The starting design was an antibody Fv set against a largely helical face of a YlxR domain-containing protein from Bacillota.

Target: MKVRKMPLRKCIGCMESKPKKELIRIVRSKDGEMKLDVTGKSAGRGAYICNDMDCFKKMHKKKGLNKAFQQEVDEAIYKQLQEELIKNGE

Starting design: VH: EVQLVESGGGLVQPGRSLTLSCGASGFTFSNYYMHWVRQAPGKGLEWVSGINPSSRLTGYADSVKGRFIISRDNAKNSLYLHMRSLTAEDTALYYCAKDPLSGSSSEEGFKYWGQGTLVTVSS VL: QSVLTQPPSVSAAPGQKVAISCSGSTSDIGYLSVSWYQQFPGTAPKLLLYDNKKRPSGIPDRFSGSKSGTSATLGITGLQTGDEAVYFCSTFDFVDVVSLFGGGTKLTVL

The predicted pose of the binder on its target:
Amino acid sequence: MKVRKMPLRKCIGCMESKPKKELIRIVRSKDGEMKLDVTGKSAGRGAYICNDMDCFKKMHKKKGLNKAFQQEVDEAIYKQLQEELIKNGE
Amino acid sequence: EVQLVESGGGLVQPGRSLTLSCGASGFTFSNYYMHWVRQAPGKGLEWVSGINPSSRLTGYADSVKGRFIISRDNAKNSLYLHMRSLTAEDTALYYCAKDPLSGSSSEEGFKYWGQGTLVTVSS
Amino acid sequence: QSVLTQPPSVSAAPGQKVAISCSGSTSDIGYLSVSWYQQFPGTAPKLLLYDNKKRPSGIPDRFSGSKSGTSATLGITGLQTGDEAVYFCSTFDFVDVVSLFGGGTKLTVL
Repeated sequence: MKVRKMPLRKCIGCMESKPKKELIRIVRSKDGEMKLDVTGKSAGRGAYICNDMDCFKKMHKKKGLNKAFQQEVDEAIYKQLQEELIKNGE
Repeated sequence: EVQLVESGGGLVQPGRSLTLSCGASGFTFSNYYMHWVRQAPGKGLEWVSGINPSSRLTGYADSVKGRFIISRDNAKNSLYLHMRSLTAEDTALYYCAKDPLSGSSSEEGFKYWGQGTLVTVSS
Repeated sequence: QSVLTQPPSVSAAPGQKVAISCSGSTSDIGYLSVSWYQQFPGTAPKLLLYDNKKRPSGIPDRFSGSKSGTSATLGITGLQTGDEAVYFCSTFDFVDVVSLFGGGTKLTVL
């Protein structure tokens, strides 16, 4: 019986490695905008986070998007992504 | 043009309840965090409470936690503050304020606050 | 309870410049965006700056802002007598939904 290796990604909030499908992908577009990538189809570099407001809080306090994308990230972008995460959990 | 108009203030006795309202116009109300901020006579600004666009997140200053409830009705462009167990220390001018941290502003102006509604808690 | 610290007053002559400081902890200011408000006697506060340094439409560029570590600064150049007001700094943690205001700084233009 062949064992399938599930791709793992690290949550930028809790820093635990989890199956990619259990995480929400955050992607940066070439415009510099960031958004949730719920389909997983967007091209480019992504960061992953649990669908969990506690993980978002941990990530925000340590500027996790700044680190993941190696740039300054405005608070307005963090706020936008929080609202997208809330909407996704409805 | 952005307008925020508070109402519902007045003279109340300690221990009583009062509900403040804020009518908003001139911006997409449902996109913004909204706040109540108060100012006692001759004093500085004190944040009271805030609420996110969907009402899923609310916050309160320690001085009002458990006594005040913030709510909003996005269909009516309205923000509310339900105040209970009022004390003399709640006497203040209460402002409705739009959170400034948003993407862009397409309108000229400095009016991100209403003019306030006065609450006086006295025997 | 956390607080943002501002000097109670500052003064300068017309045409000069002034800086108003706002300081706090890493959690109260260091991680968060700073907004600045102007309040004239008997009026509602007015937003001067948000996101540390961005000006809303209609605010002249002689108002500027910066943040370094746990301290933020409102700079005003070309002082006018009409700038005499109280200035407040503020932060908002939109994740925890907690906001703070500084105690305010009274600017006197002499």

All structures and binding effects here came from computation, not measurement. Numbering is sequential along each chain; binder residues carry VH or VL, and unprefixed residues are the target's.

VH lay along the helix bearing Lys79, Gln82, Glu83 and Ile86, with VH Asp99 salt-bridged to Lys79. CDR-L3 reached across to the helix bearing Phe56, Lys57 and His60, while VL Tyr31 rested on Lys61 and VL Lys54 paired with Asp74.

The first design was VH Y33N + VL F94Y + VL D96V. VH Tyr33 had packed on Lys79 and hydrogen-bonded to Gln82 and Glu83, VL Phe94 had lain against His60, Tyr78, Lys79 and Gln82, and VL Asp96 had paired with Lys57. In simulations, the variant was predicted to bind less favorably than the start. It found no reliable placement, perhaps because several anchors changed together.

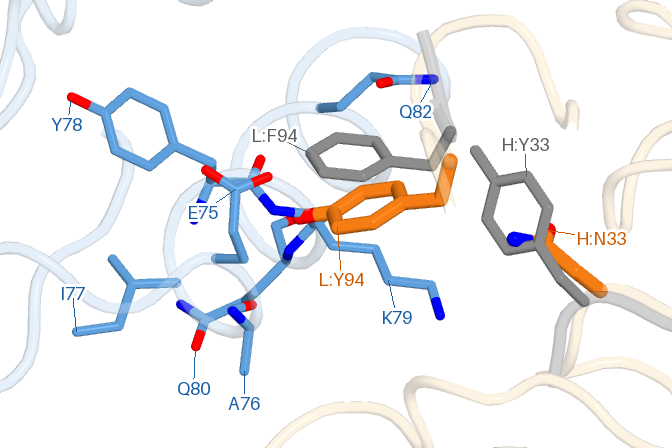
VL F94Y and VH Y33N overlaid on the earlier pose near Tyr78, Lys79 and Gln82, with old side chains gray, new ones orange and target residues blue. Throughout, dashed lines are the polar contacts of just the one model drawn; the text counts only contacts that most of the models share.

Next came VH G103N + VL V95Y. VH Gly103 had made no lasting contact, and VL Val95 had touched Phe56 and Lys57. Against the start, the pair likely won on binding, and it became the incumbent. VL Tyr95 extended the packing to Met53, His60 and Gln82 and hydrogen-bonded to His60. VH Asn103 settled on Lys79, and VL Asp93 gained a salt bridge to Lys57. Both larger side chains plausibly filled unused space.

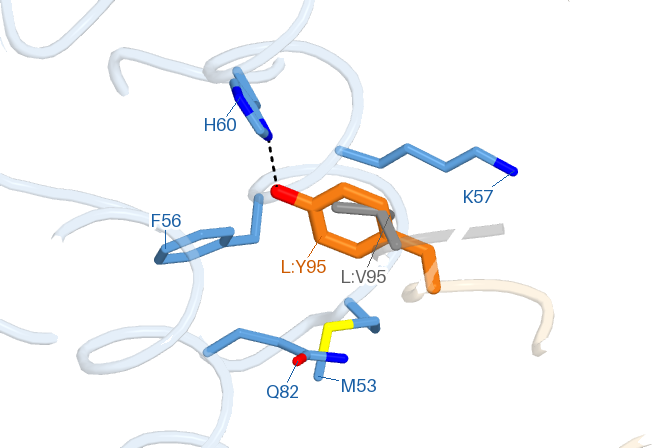
VL V95Y with Met53, Phe56, Lys57, His60 and Gln82.

VH S54N + VL F94Y altered a serine hydrogen-bonded to Glu83 and the ring beside His60 and Tyr78. Probably, this left the binder holding the target less tightly. VH Asn54 merely grazed Ile86, and VL Tyr94 gained hydrogen bonds to Glu75 and the Lys79 backbone but left Tyr78. The new bonds apparently did not repay the losses.

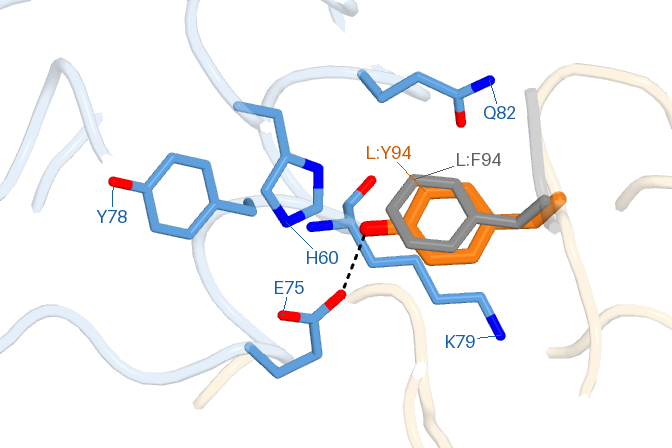
VL F94Y with His60, Glu75, Tyr78, Lys79 and Gln82.

VH S105R + VL Y95V replaced a serine that brushed Ala76 and Ile77, and the tyrosine spanning Met53 to Gln82. The variant's computed binding was less favorable than the incumbent's. VH Arg105 formed a salt bridge with Glu33, but VL Val95 kept only Phe56 and Lys57, suggesting that the ring was worth more than the added charge pair.

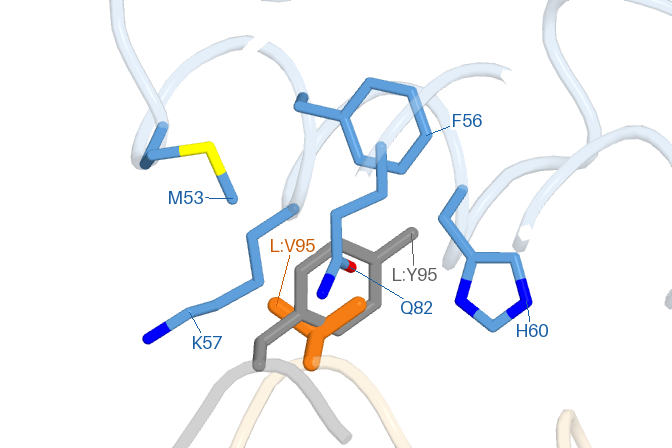
VL Y95V with Met53, Phe56, Lys57, His60 and Gln82.

In VH P53L + R56G + D99E, the outgoing proline had touched Glu83, the arginine Ile86 and Glu90, and the aspartate Lys79. This design likely lost on binding by a wide margin. No dependable pose emerged. Glutamate's extra length may have spoiled the Lys79 salt bridge, though no swap was tested alone.

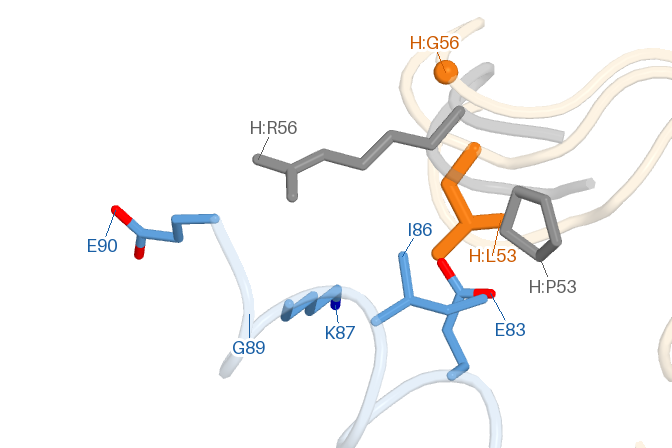
VH R56G and P53L overlaid on the earlier pose near Glu83, Ile86 and Glu90.

VL D93H changed an aspartate paired with Lys57. The swap probably left binding much weaker. VL His93 made no steady contact, VL Tyr95 slipped off Met53, and VL Ser33 and VL Phe94 picked up Glu75. A bulkier, mostly neutral side chain may have both removed attraction to Lys57 and shifted the loop.

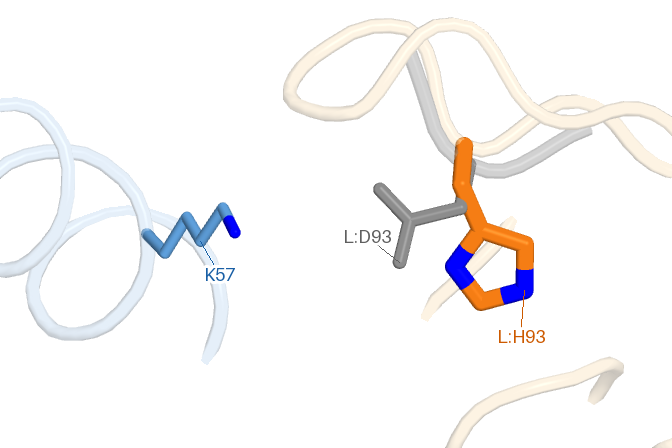
VL D93H with Lys57.

VH P53L + L57R changed CDR-H2 residues resting on Glu83 and Ile86, respectively. In simulations, this design was predicted to bind more favorably, and it became the incumbent. The new side chains kept the same partners, while VH Tyr33 added packing on Glu83 and VL Phe94 on Glu75. The loop may have seated better, and arginine's charge could suit this acidic stretch.

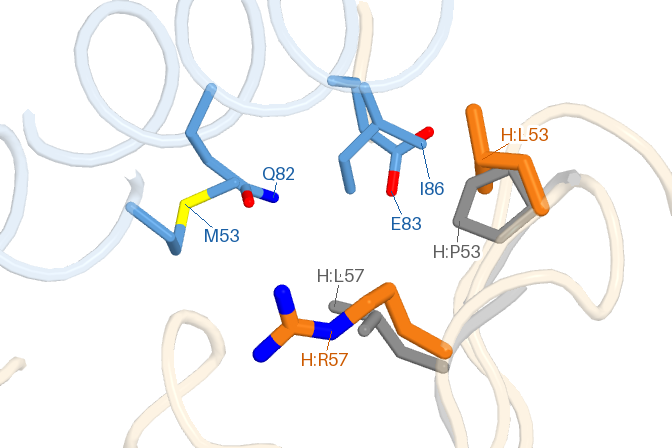
VH L57R and P53L with Met53, Gln82, Glu83 and Ile86.

VH R56S + E107D + F110S replaced an arginine that packed on Ile86 and salt-bridged Glu90, plus two CDR-H3 residues without steady contacts. Against the incumbent, it likely won on binding, and all three swaps were kept. Yet VH Ser56 only skimmed those partners, the other two still made no contact, and VH Asn52 and VH Arg57 let go of Glu83 and Ile86. The contacts did not explain the gain.

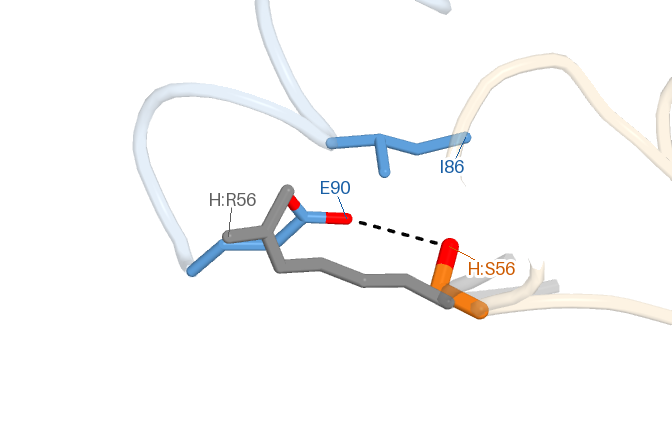
VH R56S with Ile86 and Glu90.

VH S105R was then tried alone, on a serine now clear of the target. It probably left binding about as tight, so the incumbent stayed. The arginine only brushed Ile77, apparently adding little. This pointed to VL Y95V as the costly half of the earlier pair.

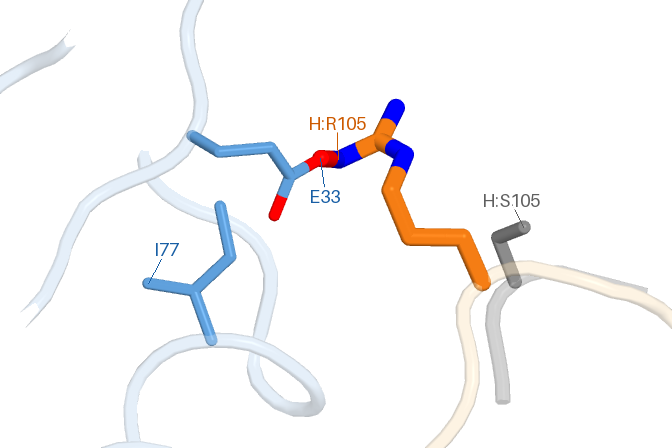
VH S105R with Glu33 and Ile77.

VL F94W + Y95F changed both rings flanking His60, including the one hydrogen-bonded to it. The modelled complex was far less favorable than the incumbent's. VL Trp94 spread onto Phe56 and hydrogen-bonded to Glu75, while VL Phe95 lost Phe56 and His60. The larger ring may have crowded a neighbor that no longer had a hydroxyl to hold it.

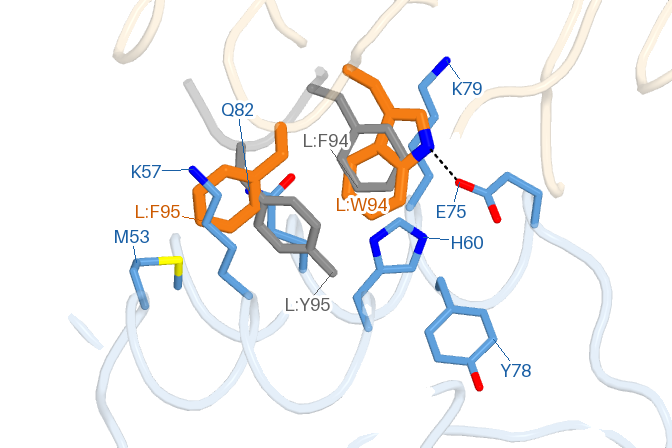
VL F94W and Y95F with Met53, Lys57, His60, Glu75, Tyr78 and Gln82.

VH S54G + VL D51S + VL Y95F removed a serine now bonded to Glu90, an aspartate close to the like charges of Asp74 and Glu75, and the hydroxyl bonded to His60. The combination likely lost on binding. VH Gly54 made no contact, VL Ser51 grazed Asp74, and VL Phe95 retained only Lys57 and Gln82. Any relief of repulsion seemed outweighed by the lost contacts.

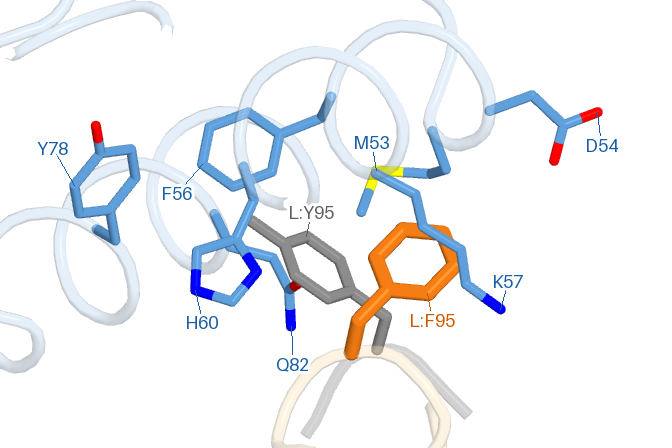
VL Y95F with Met53, Phe56, Lys57, His60 and Gln82.

VH S54G by itself tested the serine bonded to Glu90. Binding probably stayed about as tight, and the incumbent remained. The bond vanished at little apparent cost, as exposed hydrogen bonds often do when water can substitute. The preceding loss therefore seemed to lie with the VL swaps.

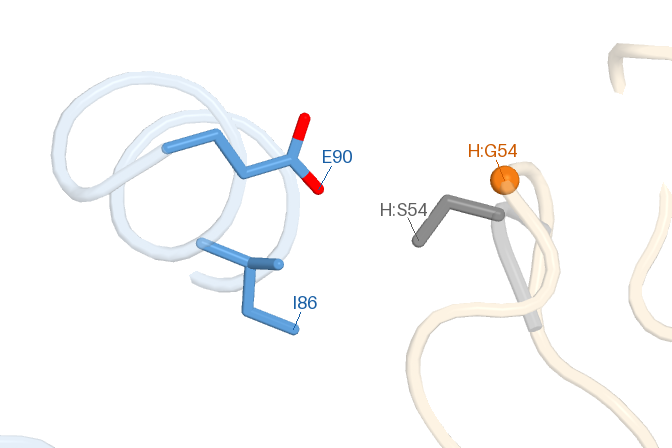
VH S54G with Ile86 and Glu90.

VL Y95W enlarged the ring lying on Met53, Phe56, Lys57, His60 and Gln82. In simulations, the variant was predicted to bind far less favorably than the incumbent. Tryptophan kept all those partners and even a hydrogen bond to His60, so the contacts offered no explanation. Its bulk may have strained the fit.

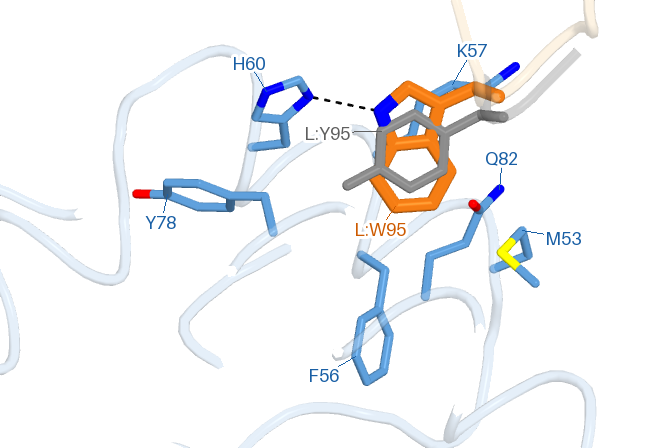
VL Y95W with Met53, Phe56, Lys57, His60, Tyr78 and Gln82.

VL D96E lengthened an acid salt-bridged to Lys57. It likely won on binding and became the incumbent. VL Glu96 kept the bridge while VL Asp93 gave up its own, and VH Asn52 and VH Arg57 regained Glu83 and Ile86. The longer reach perhaps served Lys57 while letting VH settle.

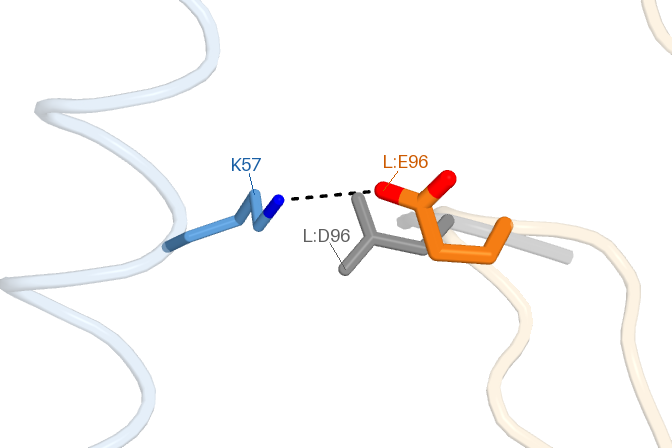
VL D96E with Lys57.

VH L53S shrank the leucine resting on Glu83. Probably, this loosened the binder's hold. Serine scarcely reached Glu83, and VL Phe94 came off Tyr78. Leucine and proline had both packed on that glutamate, suggesting a need for nonpolar bulk against its carbon chain.

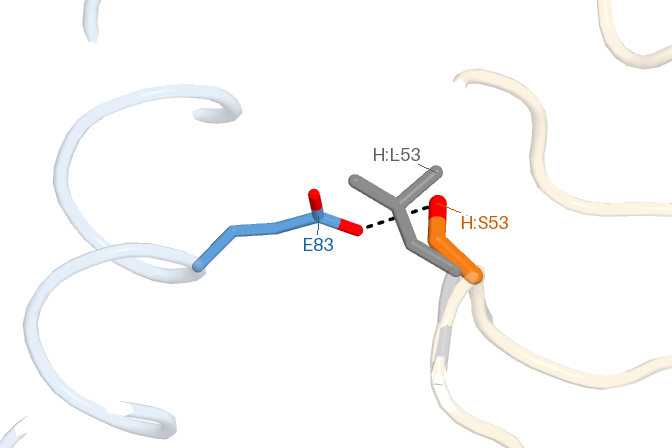
VH L53S with Glu83.

VH L53P + VL Y95H replaced that leucine and the tyrosine bonded to His60. The variant's computed binding was far less favorable than the incumbent's. The binder took a different pose, with VH Pro53 on Glu90 and VL His95 bonded to the backbone of Lys21, Leu23 and Val38. The smaller, more polar ring may have failed to anchor the original site.

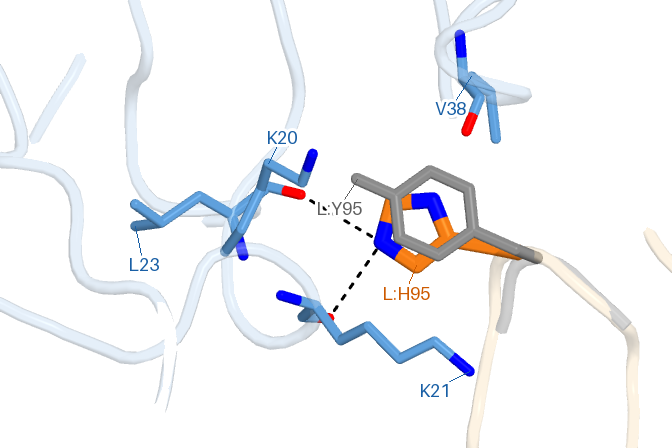
VL Y95H near Lys20, Lys21, Leu23 and Val38, with the old binder overlaid on the new pose.

VL F94Y + Y95N again changed the rings packed around His60 and Gln82. It likely lost heavily on binding. Both new residues hydrogen-bonded to His60, but VL Asn95 packed only on Lys57, leaving Met53 and Phe56. Extra polar bonds apparently could not replace aromatic packing.

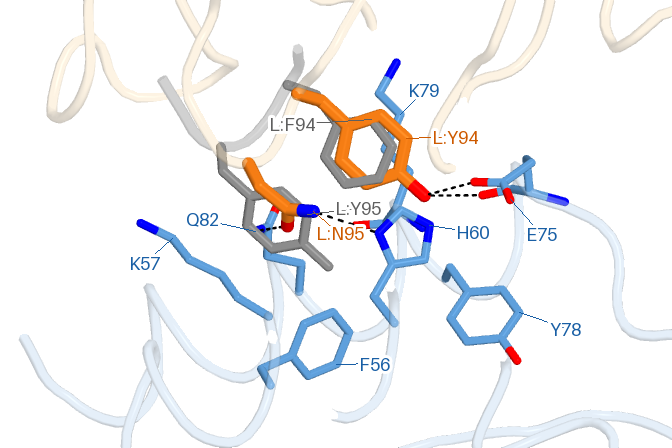
VL F94Y and Y95N with Phe56, Lys57, His60, Glu75, Tyr78, Lys79 and Gln82.

The best design carried VH P53L + R56S + L57R + G103N + E107D + F110S and VL V95Y + D96E. It was predicted to bind far better than the start, with a confidently modelled interface.

Final design: VH: EVQLVESGGGLVQPGRSLTLSCGASGFTFSNYYMHWVRQAPGKGLEWVSGINLSSSRTGYADSVKGRFIISRDNAKNSLYLHMRSLTAEDTALYYCAKDPLSNSSSDEGSKYWGQGTLVTVSS VL: QSVLTQPPSVSAAPGQKVAISCSGSTSDIGYLSVSWYQQFPGTAPKLLLYDNKKRPSGIPDRFSGSKSGTSATLGITGLQTGDEAVYFCSTFDFYEVVSLFGGGTKLTVL

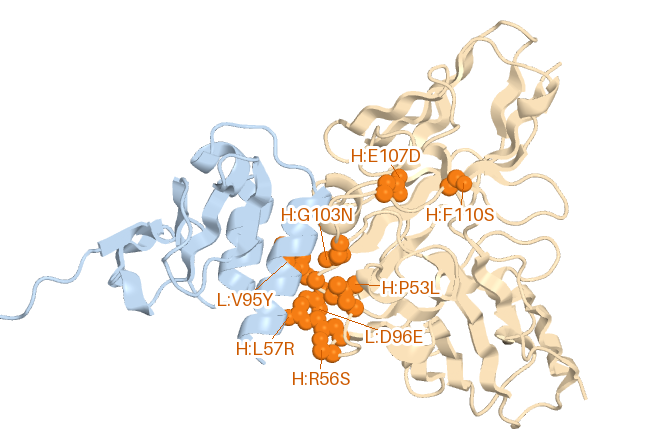
The final complex, target pale blue and binder pale orange, with side chains that differ from the start as orange spheres.

For this target, the predictions favored an aromatic pair in CDR-L3. VL Tyr95 covered Met53, Phe56 and Lys57 while hydrogen-bonding to His60, and every design that replaced it fared worse. VL Phe94 was best kept too, although it was never changed alone. Near Lys57, the predictions favored acids: aspartate over histidine at VL 93 and glutamate over aspartate at VL 96.

On the other helix, the favored arrangement surrounded Lys79 with VH Tyr33, Asp99, Leu101 and Asn103, and placed VH Leu53 on Glu83 and VH Arg57 on Ile86. Of these, only VH 53 was tested singly, and it preferred leucine to serine. Peripheral contacts to Glu90 seemed dispensable, and arginine at VH 105 offered no predicted gain. The changes to avoid were enlarging the CDR-L3 rings and trading their packing for additional hydrogen bonds.